The target is an RNA methyltransferase from Actinomycetota.

Target sequence: MSRNVEPPTSVRSARVSAVRALAKKSERITTGQFIAEGIQSVREALTYEPGSISELYATGAMISQHPILSGAVEIADEVLAAMCDTKSPQGVIAVCHLPNISLSSLNATQGRVAILSNVRDPGNAGTIIRSADAFDFDAVLFVEDSVDPWSPKVVRSATGSHWHLPVTYGVSLSDAISWAHSQKCEVIAADLSGEDLLSTPTRAAWLFGNEAWGLSPAELSQADRTFRIPMNGRAESLNLATAAGIVFFLASQAR

Starting minibinder sequence: GLEERREEALEEADEIAERLEELEPEIPFDGAARQFARDSRFVDRLARQLIRLATSEQAVDNTAKFYRWYLSEFEDWAEELREEGEELEEAAAQ

Computed backbone of the complex, before any changes:
Amino acid sequence: MSRNVEPPTSVRSARVSAVRALAKKSERITTGQFIAEGIQSVREALTYEPGSISELYATGAMISQHPILSGAVEIADEVLAAMCDTKSPQGVIAVCHLPNISLSSLNATQGRVAILSNVRDPGNAGTIIRSADAFDFDAVLFVEDSVDPWSPKVVRSATGSHWHLPVTYGVSLSDAISWAHSQKCEVIAADLSGEDLLSTPTRAAWLFGNEAWGLSPAELSQADRTFRIPMNGRAESLNLATAAGIVFFLASQAR
Amino acid sequence: GLEERREEALEEADEIAERLEELEPEIPFDGAARQFARDSRFVDRLARQLIRLATSEQAVDNTAKFYRWYLSEFEDWAEELREEGEELEEAAAQ
Repeated sequence: MSRNVEPPTSVRSARVSAVRALAKKSERITTGQFIAEGIQSVREALTYEPGSISELYATGAMISQHPILSGAVEIADEVLAAMCDTKSPQGVIAVCHLPNISLSSLNATQGRVAILSNVRDPGNAGTIIRSADAFDFDAVLFVEDSVDPWSPKVVRSATGSHWHLPVTYGVSLSDAISWAHSQKCEVIAADLSGEDLLSTPTRAAWLFGNEAWGLSPAELSQADRTFRIPMNGRAESLNLATAAGIVFFLASQAR
Repeated sequence: GLEERREEALEEADEIAERLEELEPEIPFDGAARQFARDSRFVDRLARQLIRLATSEQAVDNTAKFYRWYLSEFEDWAEELREEGEELEEAAAQ
């Protein structure tokens, strides 16, 4: 019944330093923890995985405004701001246990999967996760040297979608492809010289590459097919997240 | 019927396109602003083409929902970039 720790009262406290350290991937791996910042992410964590929350901090104003935060440890605004990865803190932060998600535990029940290879921009990553959630995808797999989807910026950008569908990382492209085939999904890779996407198969894993250079020939050779969004003869590339959103919408319309 | 639904969706697309154009100057980074302007113009053209070619009211409705969803994502993204720009300005000023 007693609290695990006293509320930190100083921006220099060890507890504040420990929370802030979770901005680093190595610290998230070592502790098995990540941070969820802001009421939108924290509400999802409390709703879907309350047992995964090890620490919950909020300002007095946020606790007064949001009854779901009644169990939060109240701390001063400046102390909470020192914990956050953003300079625009939203007055609430949760320290959560990373989920233990393996490919062997995943099922592509609906046949809609995204595979992201060497995707590096946290904003794109977050938007793509949010898009996959919006179009009822089974999973988003971050492969190769992609951004860590559990970084504070990606979690913030995905606005709670981490709690709605499986998001994995640390898997090789070849393992992700083997898994997709075990799920009866065709692996279809985005490439500007690919086939115009005129119709979508009912079961597919959509493979996207790096924001700047796309998919390498080695990566493309592992896919079953390639595709491009028809641009009516223009050779402009779309922002990765926009392209993914279009594809996810079209995939969700497949029968 | 279908033609009436199509006309309603195209009128909404006009409103969405106007809102997207209003958001473009709020983006603080010139490169990002140009990329999003190009993307939003493409998405607008695509949505209108899908609405005009649709053979069912459901297809029209689904496309209209997609375009509304895109506007919502664009608004969120623009807000994130605006906040990032403010943080950089504050850091530079100390």

Every structure and effect described here is a computational prediction, unconfirmed by experiment.

The first mutant carries F66V in the binder's third helix, where phenylalanine rests against target I246 and F249. With F66V introduced, predicted affinity falls steeply. Valine touches target F135 and F249 but not I246, and binder N62 loses its hold on target Q253. A short, branched side chain probably cannot fill this hydrophobic patch.

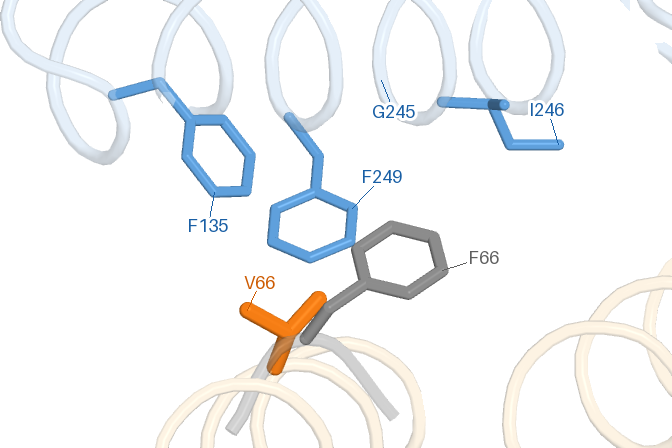
F66V beside target F135, I246 and F249, with the old side chain gray, the new one orange and target residues blue. In every panel, a dashed line is a polar contact in that particular model; the description keeps to bonds found in a majority of the models.

Again from the starting design, N62I replaces a third-helix asparagine that hydrogen-bonds to target Q253, while F66I replaces the ring lying on I246 and F249. This mutant should bind far less avidly than the start. It cannot be placed reliably on the target, so no contacts explain the loss or divide it between the mutations.

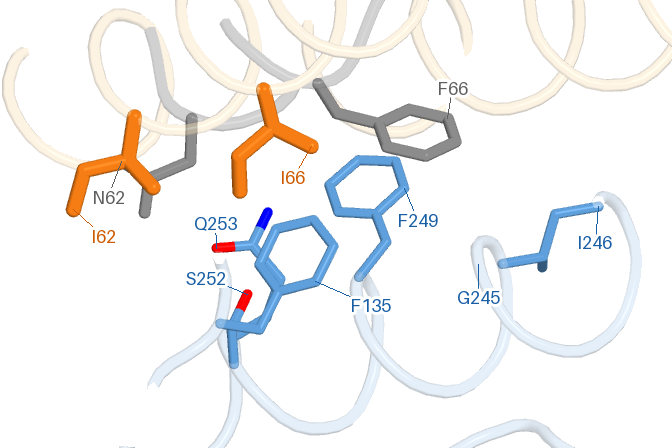
N62I and F66I near target F135, I246, F249 and Q253.

F66D puts a charge at that same patch, and Y70F, one turn along, removes the hydroxyl from a tyrosine touching target T242. What the pair does to predicted binding is weaken it greatly. D66 lies against target F135 and F249, F70 meets G245 and I246, and binder N62 lets go of Q253. Burying a carboxylate among aromatic rings is a likely cost, though neither mutation is tested alone.

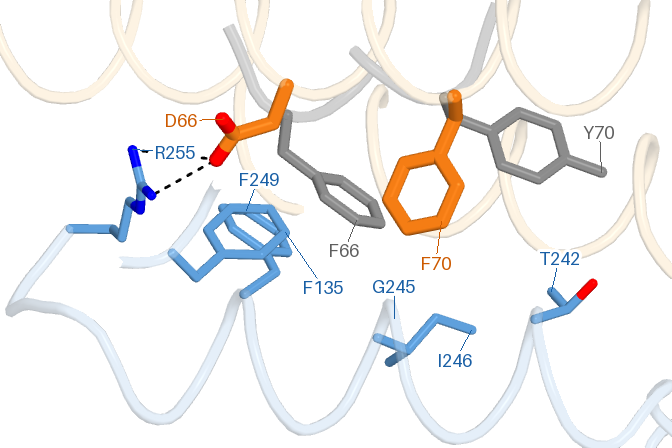
F66D and Y70F with target F135, T242, G245, I246 and F249.

T63Y enlarges a third-helix residue that only grazes target F249, and F66Q swaps the neighboring ring for a polar amide. The variant, modelled with the target, is seemingly a much weaker binder than the start. Its placement is too uncertain to read contacts from, but the result fits a need for phenylalanine at 66.

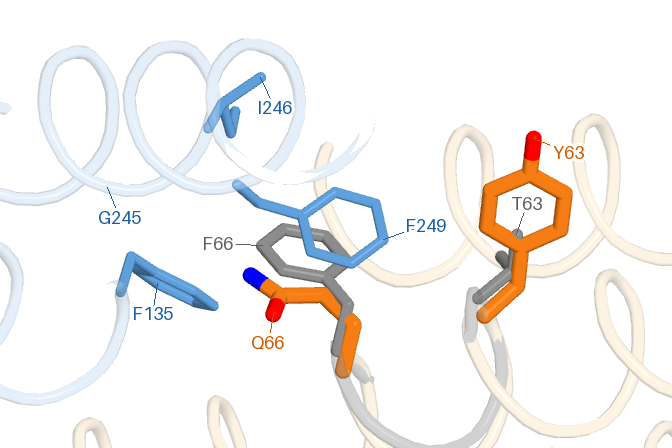
T63Y and F66Q near target F135, I246 and F249.

R45E reverses a positive charge on the binder's second helix near target R234, while F66L offers leucine to I246 and F249. The double mutation severely compromises predicted affinity. E45 finds no lasting partner, and L66, like valine, touches target F135 and F249 but misses I246. Hydrophobicity alone appears insufficient at 66, although R45E may share the blame.

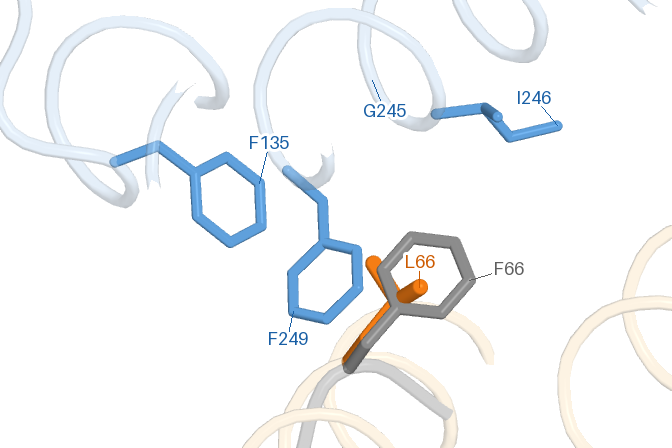
F66L among target F135, I246 and F249.

D39E lengthens a second-helix aspartate that nestles against target L238 and T242 and hydrogen-bonds to T242 and the N239 backbone. With D39E introduced, computed affinity drops far below that of the start. Glutamate keeps both hydrogen bonds but leans on N239 instead of T242, and binder E80 gains a salt bridge to target K153. These contacts hardly explain the loss; perhaps the extra methylene strains a close fit.

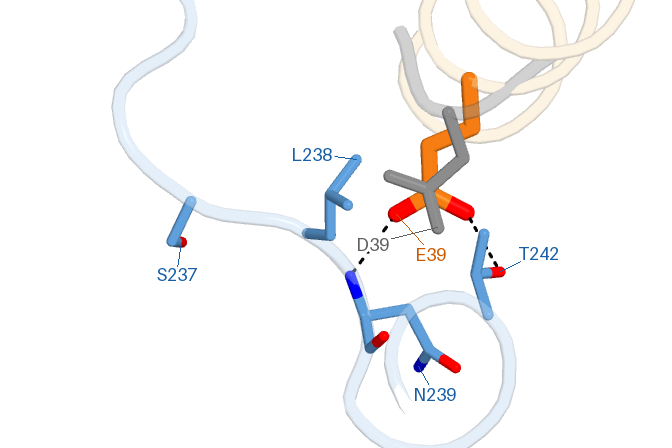
D39E beside target L238, N239 and T242.

T63M changes the threonine that brushes target F249, and E84S changes a third-helix glutamate with no stable partner. This mutant should bind about as well as the start, which remains the best design so far. M63 settles on target F249 and binder Y70 reaches I246, while binder N62 loses its packing against Q253, so small gains and losses may cancel.

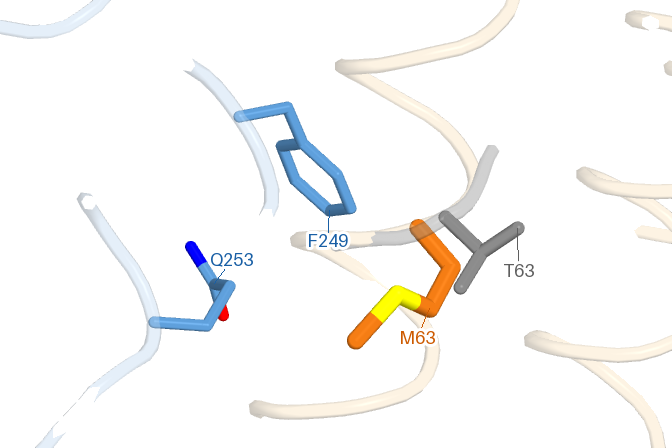
T63M near target F249 and Q253.

W69F shrinks a third-helix tryptophan that lies against target S131, A134 and G245. What W69F does to predicted binding is strengthen it, and the mutation is carried forward. Phenylalanine keeps S131 and A134, gives up G245 and adds R130 and F135. The smaller ring probably sits more snugly along this target helix.

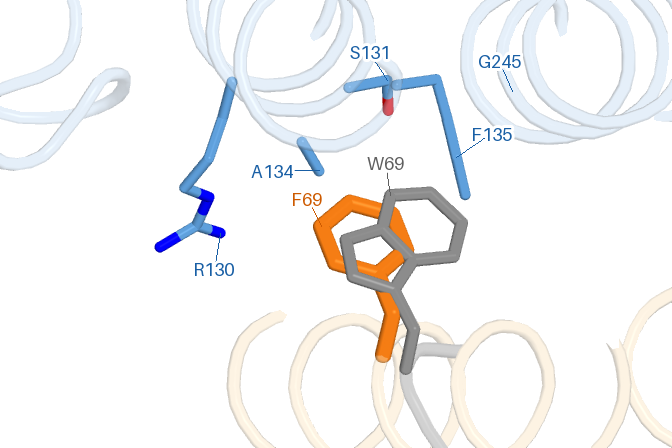
W69F with target R130, S131, A134, F135 and G245.

On that background, F42D replaces a second-helix ring surrounded by target I229, M231, L238 and I246, and E73W removes a third-helix salt bridge to target R130. Modelled in complex, this variant looks a far weaker binder than the best design so far. D42 retains only L238, while W73 touches target T127 and A241 and hydrogen-bonds to T127. Lost hydrophobic packing and lost charge pairing could both contribute.

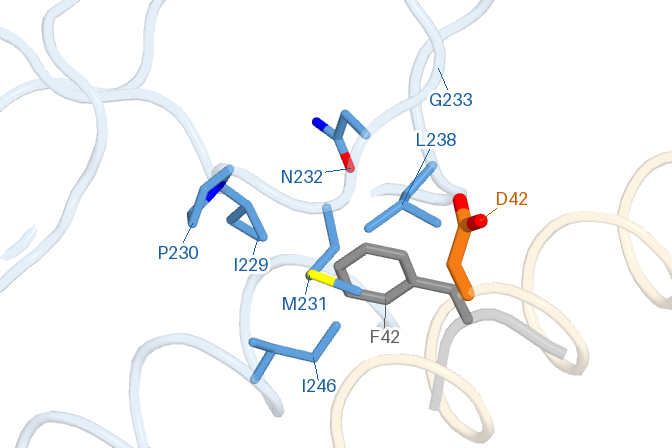
F42D amid target I229, M231, L238 and I246.

F42D is then made alone, taking the ring from the same four target residues while binder E73 stays. The mutation sharply compromises expected affinity. Aspartate reaches only M231 and L238, and a new hydrogen bond from binder Y70 to the target A241 backbone does not compensate. F42D thus suffices for a large loss, probably because a small, charged group suits this greasy pocket poorly.

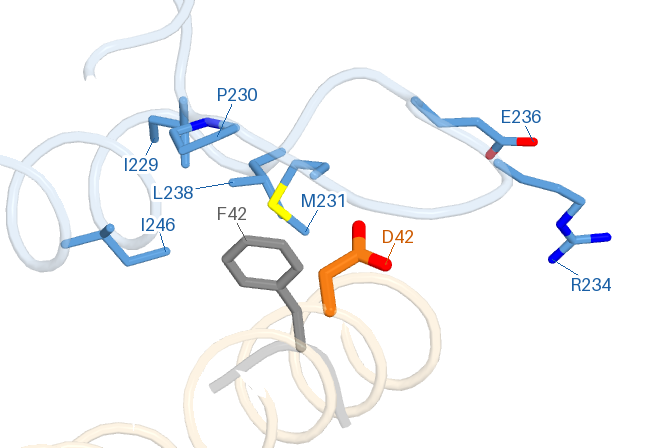
F42D with target I229, M231, E236, L238 and I246.

A33R and L53Q put polar side chains at two second-helix positions that have no persistent contact with the target. With both introduced, predicted affinity rises, and they join W69F in the best design so far. Neither new residue engages the target steadily, so the contacts do not explain the gain, and neither mutation can be credited alone.

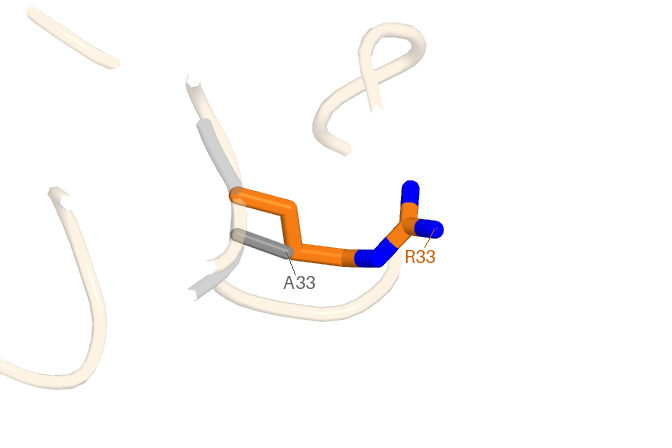
A33R, with no target residue near enough to draw.

R38E reverses the charge of a second-helix arginine that lies against target E236 and forms a salt bridge with it. The mutant should bind much as the best design so far does, and is not kept. E38 now sits near a like charge, which suggests that this pairing matters little, perhaps because water screens it.

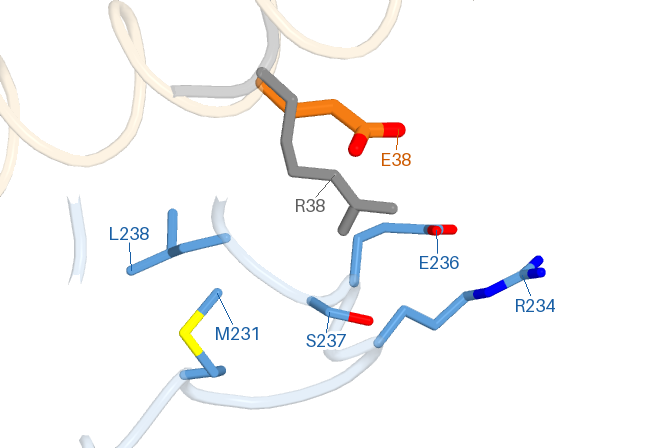
R38E near target R234, E236 and S237.

R38H trades the same arginine and its bridge to target E236 for histidine. What R38H does to computed binding is leave it essentially as is, so arginine stays. Histidine hydrogen-bonds to the E236 backbone. With three quite different side chains faring alike, position 38 appears tolerant.

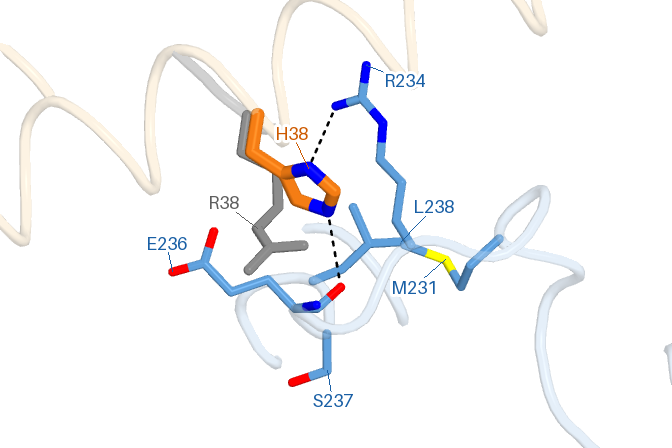
R38H near target R234, E236 and S237.

F42Y adds a hydroxyl to the ring among target I229, M231, L238 and I246. Alongside it, Y70M replaces a tyrosine that now touches target T242 and G245 and hydrogen-bonds to the backbones of T242 and I246. The modelled variant is seemingly a stronger binder, and both mutations are kept. Y42 preserves all four contacts and adds packing and a backbone hydrogen bond to target P230. M70 touches only T242, while binder V43 gains target I246. Adding a polar anchor while keeping the ring is a plausible benefit, but the two mutations are not separated.

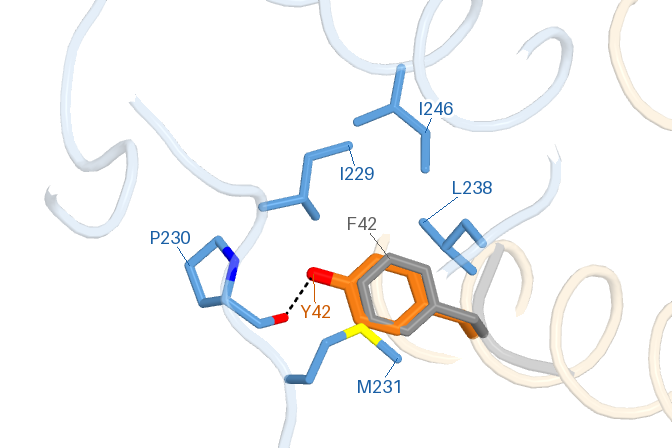
F42Y among target I229, P230, M231, L238 and I246.

D39T alters the aspartate that touches target L238 and hydrogen-bonds to T242 and the N239 backbone. The mutation heavily compromises predicted affinity and is dropped. Threonine still touches L238 and T242 but makes neither hydrogen bond. Together with D39E, this suggests that the site needs a carboxylate at just the reach of aspartate.

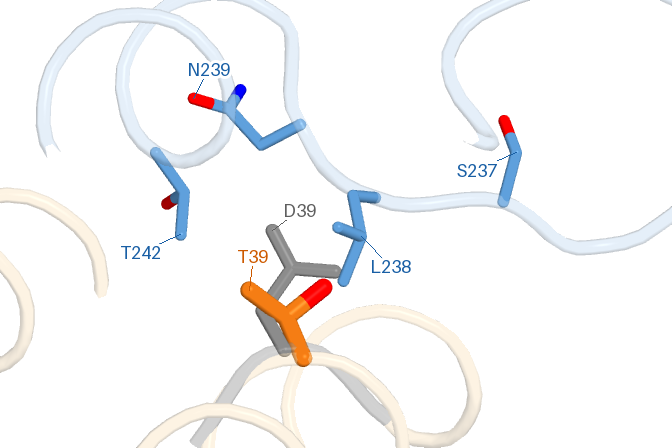
D39T beside target L238, N239 and T242.

N62D places a charge on the binder residue that hydrogen-bonds to target Q253, and E79D shortens a third-helix glutamate with no regular partner. With the pair introduced, predicted affinity holds about steady, and neither is kept. D62 maintains both the packing and the hydrogen bond, presumably because either side chain can accept a bond from glutamine.

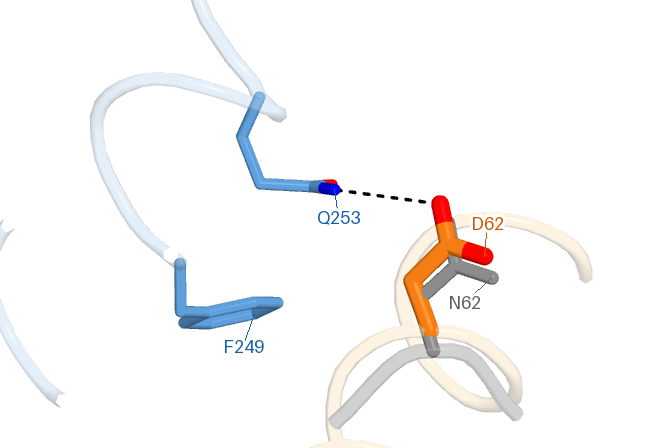
N62D near target F249 and Q253.

The best design overall carries A33R, F42Y, L53Q, W69F and Y70M, and is predicted to bind far more strongly than the start, with a confidently modelled interface.

Final sequence: GLEERREEALEEADEIAERLEELEPEIPFDGARRQFARDSRYVDRLARQLIRQATSEQAVDNTAKFYRFMLSEFEDWAEELREEGEELEEAAAQ

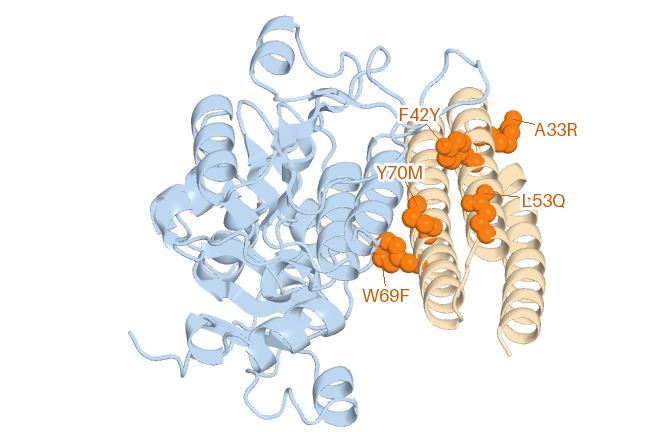
The final complex, with the target pale blue, the binder pale orange and side chains that differ from the start as orange spheres.

The predictions favor a binder whose second and third helices present three aromatic rings. These are phenylalanine at 66 against target F135, I246 and F249; phenylalanine rather than tryptophan at 69 along target R130, S131, A134 and F135; and a ring at 42 among target I229, M231, L238 and I246, best as tyrosine accompanied by methionine at 70. They also favor aspartate at 39, bonded to target T242 and the N239 backbone.

Around this core, binder position 62 appears to accept asparagine or aspartate opposite target Q253, and 38 tolerates either charge. Binder E73 pairs with target R130, though its value is not isolated, and R33 with Q53 is favored without a steady contact. The changes to avoid are replacing the ring at 66, even with an aliphatic side chain, putting aspartate into either hydrophobic site at 42 or 66, and altering the length or chemistry of D39.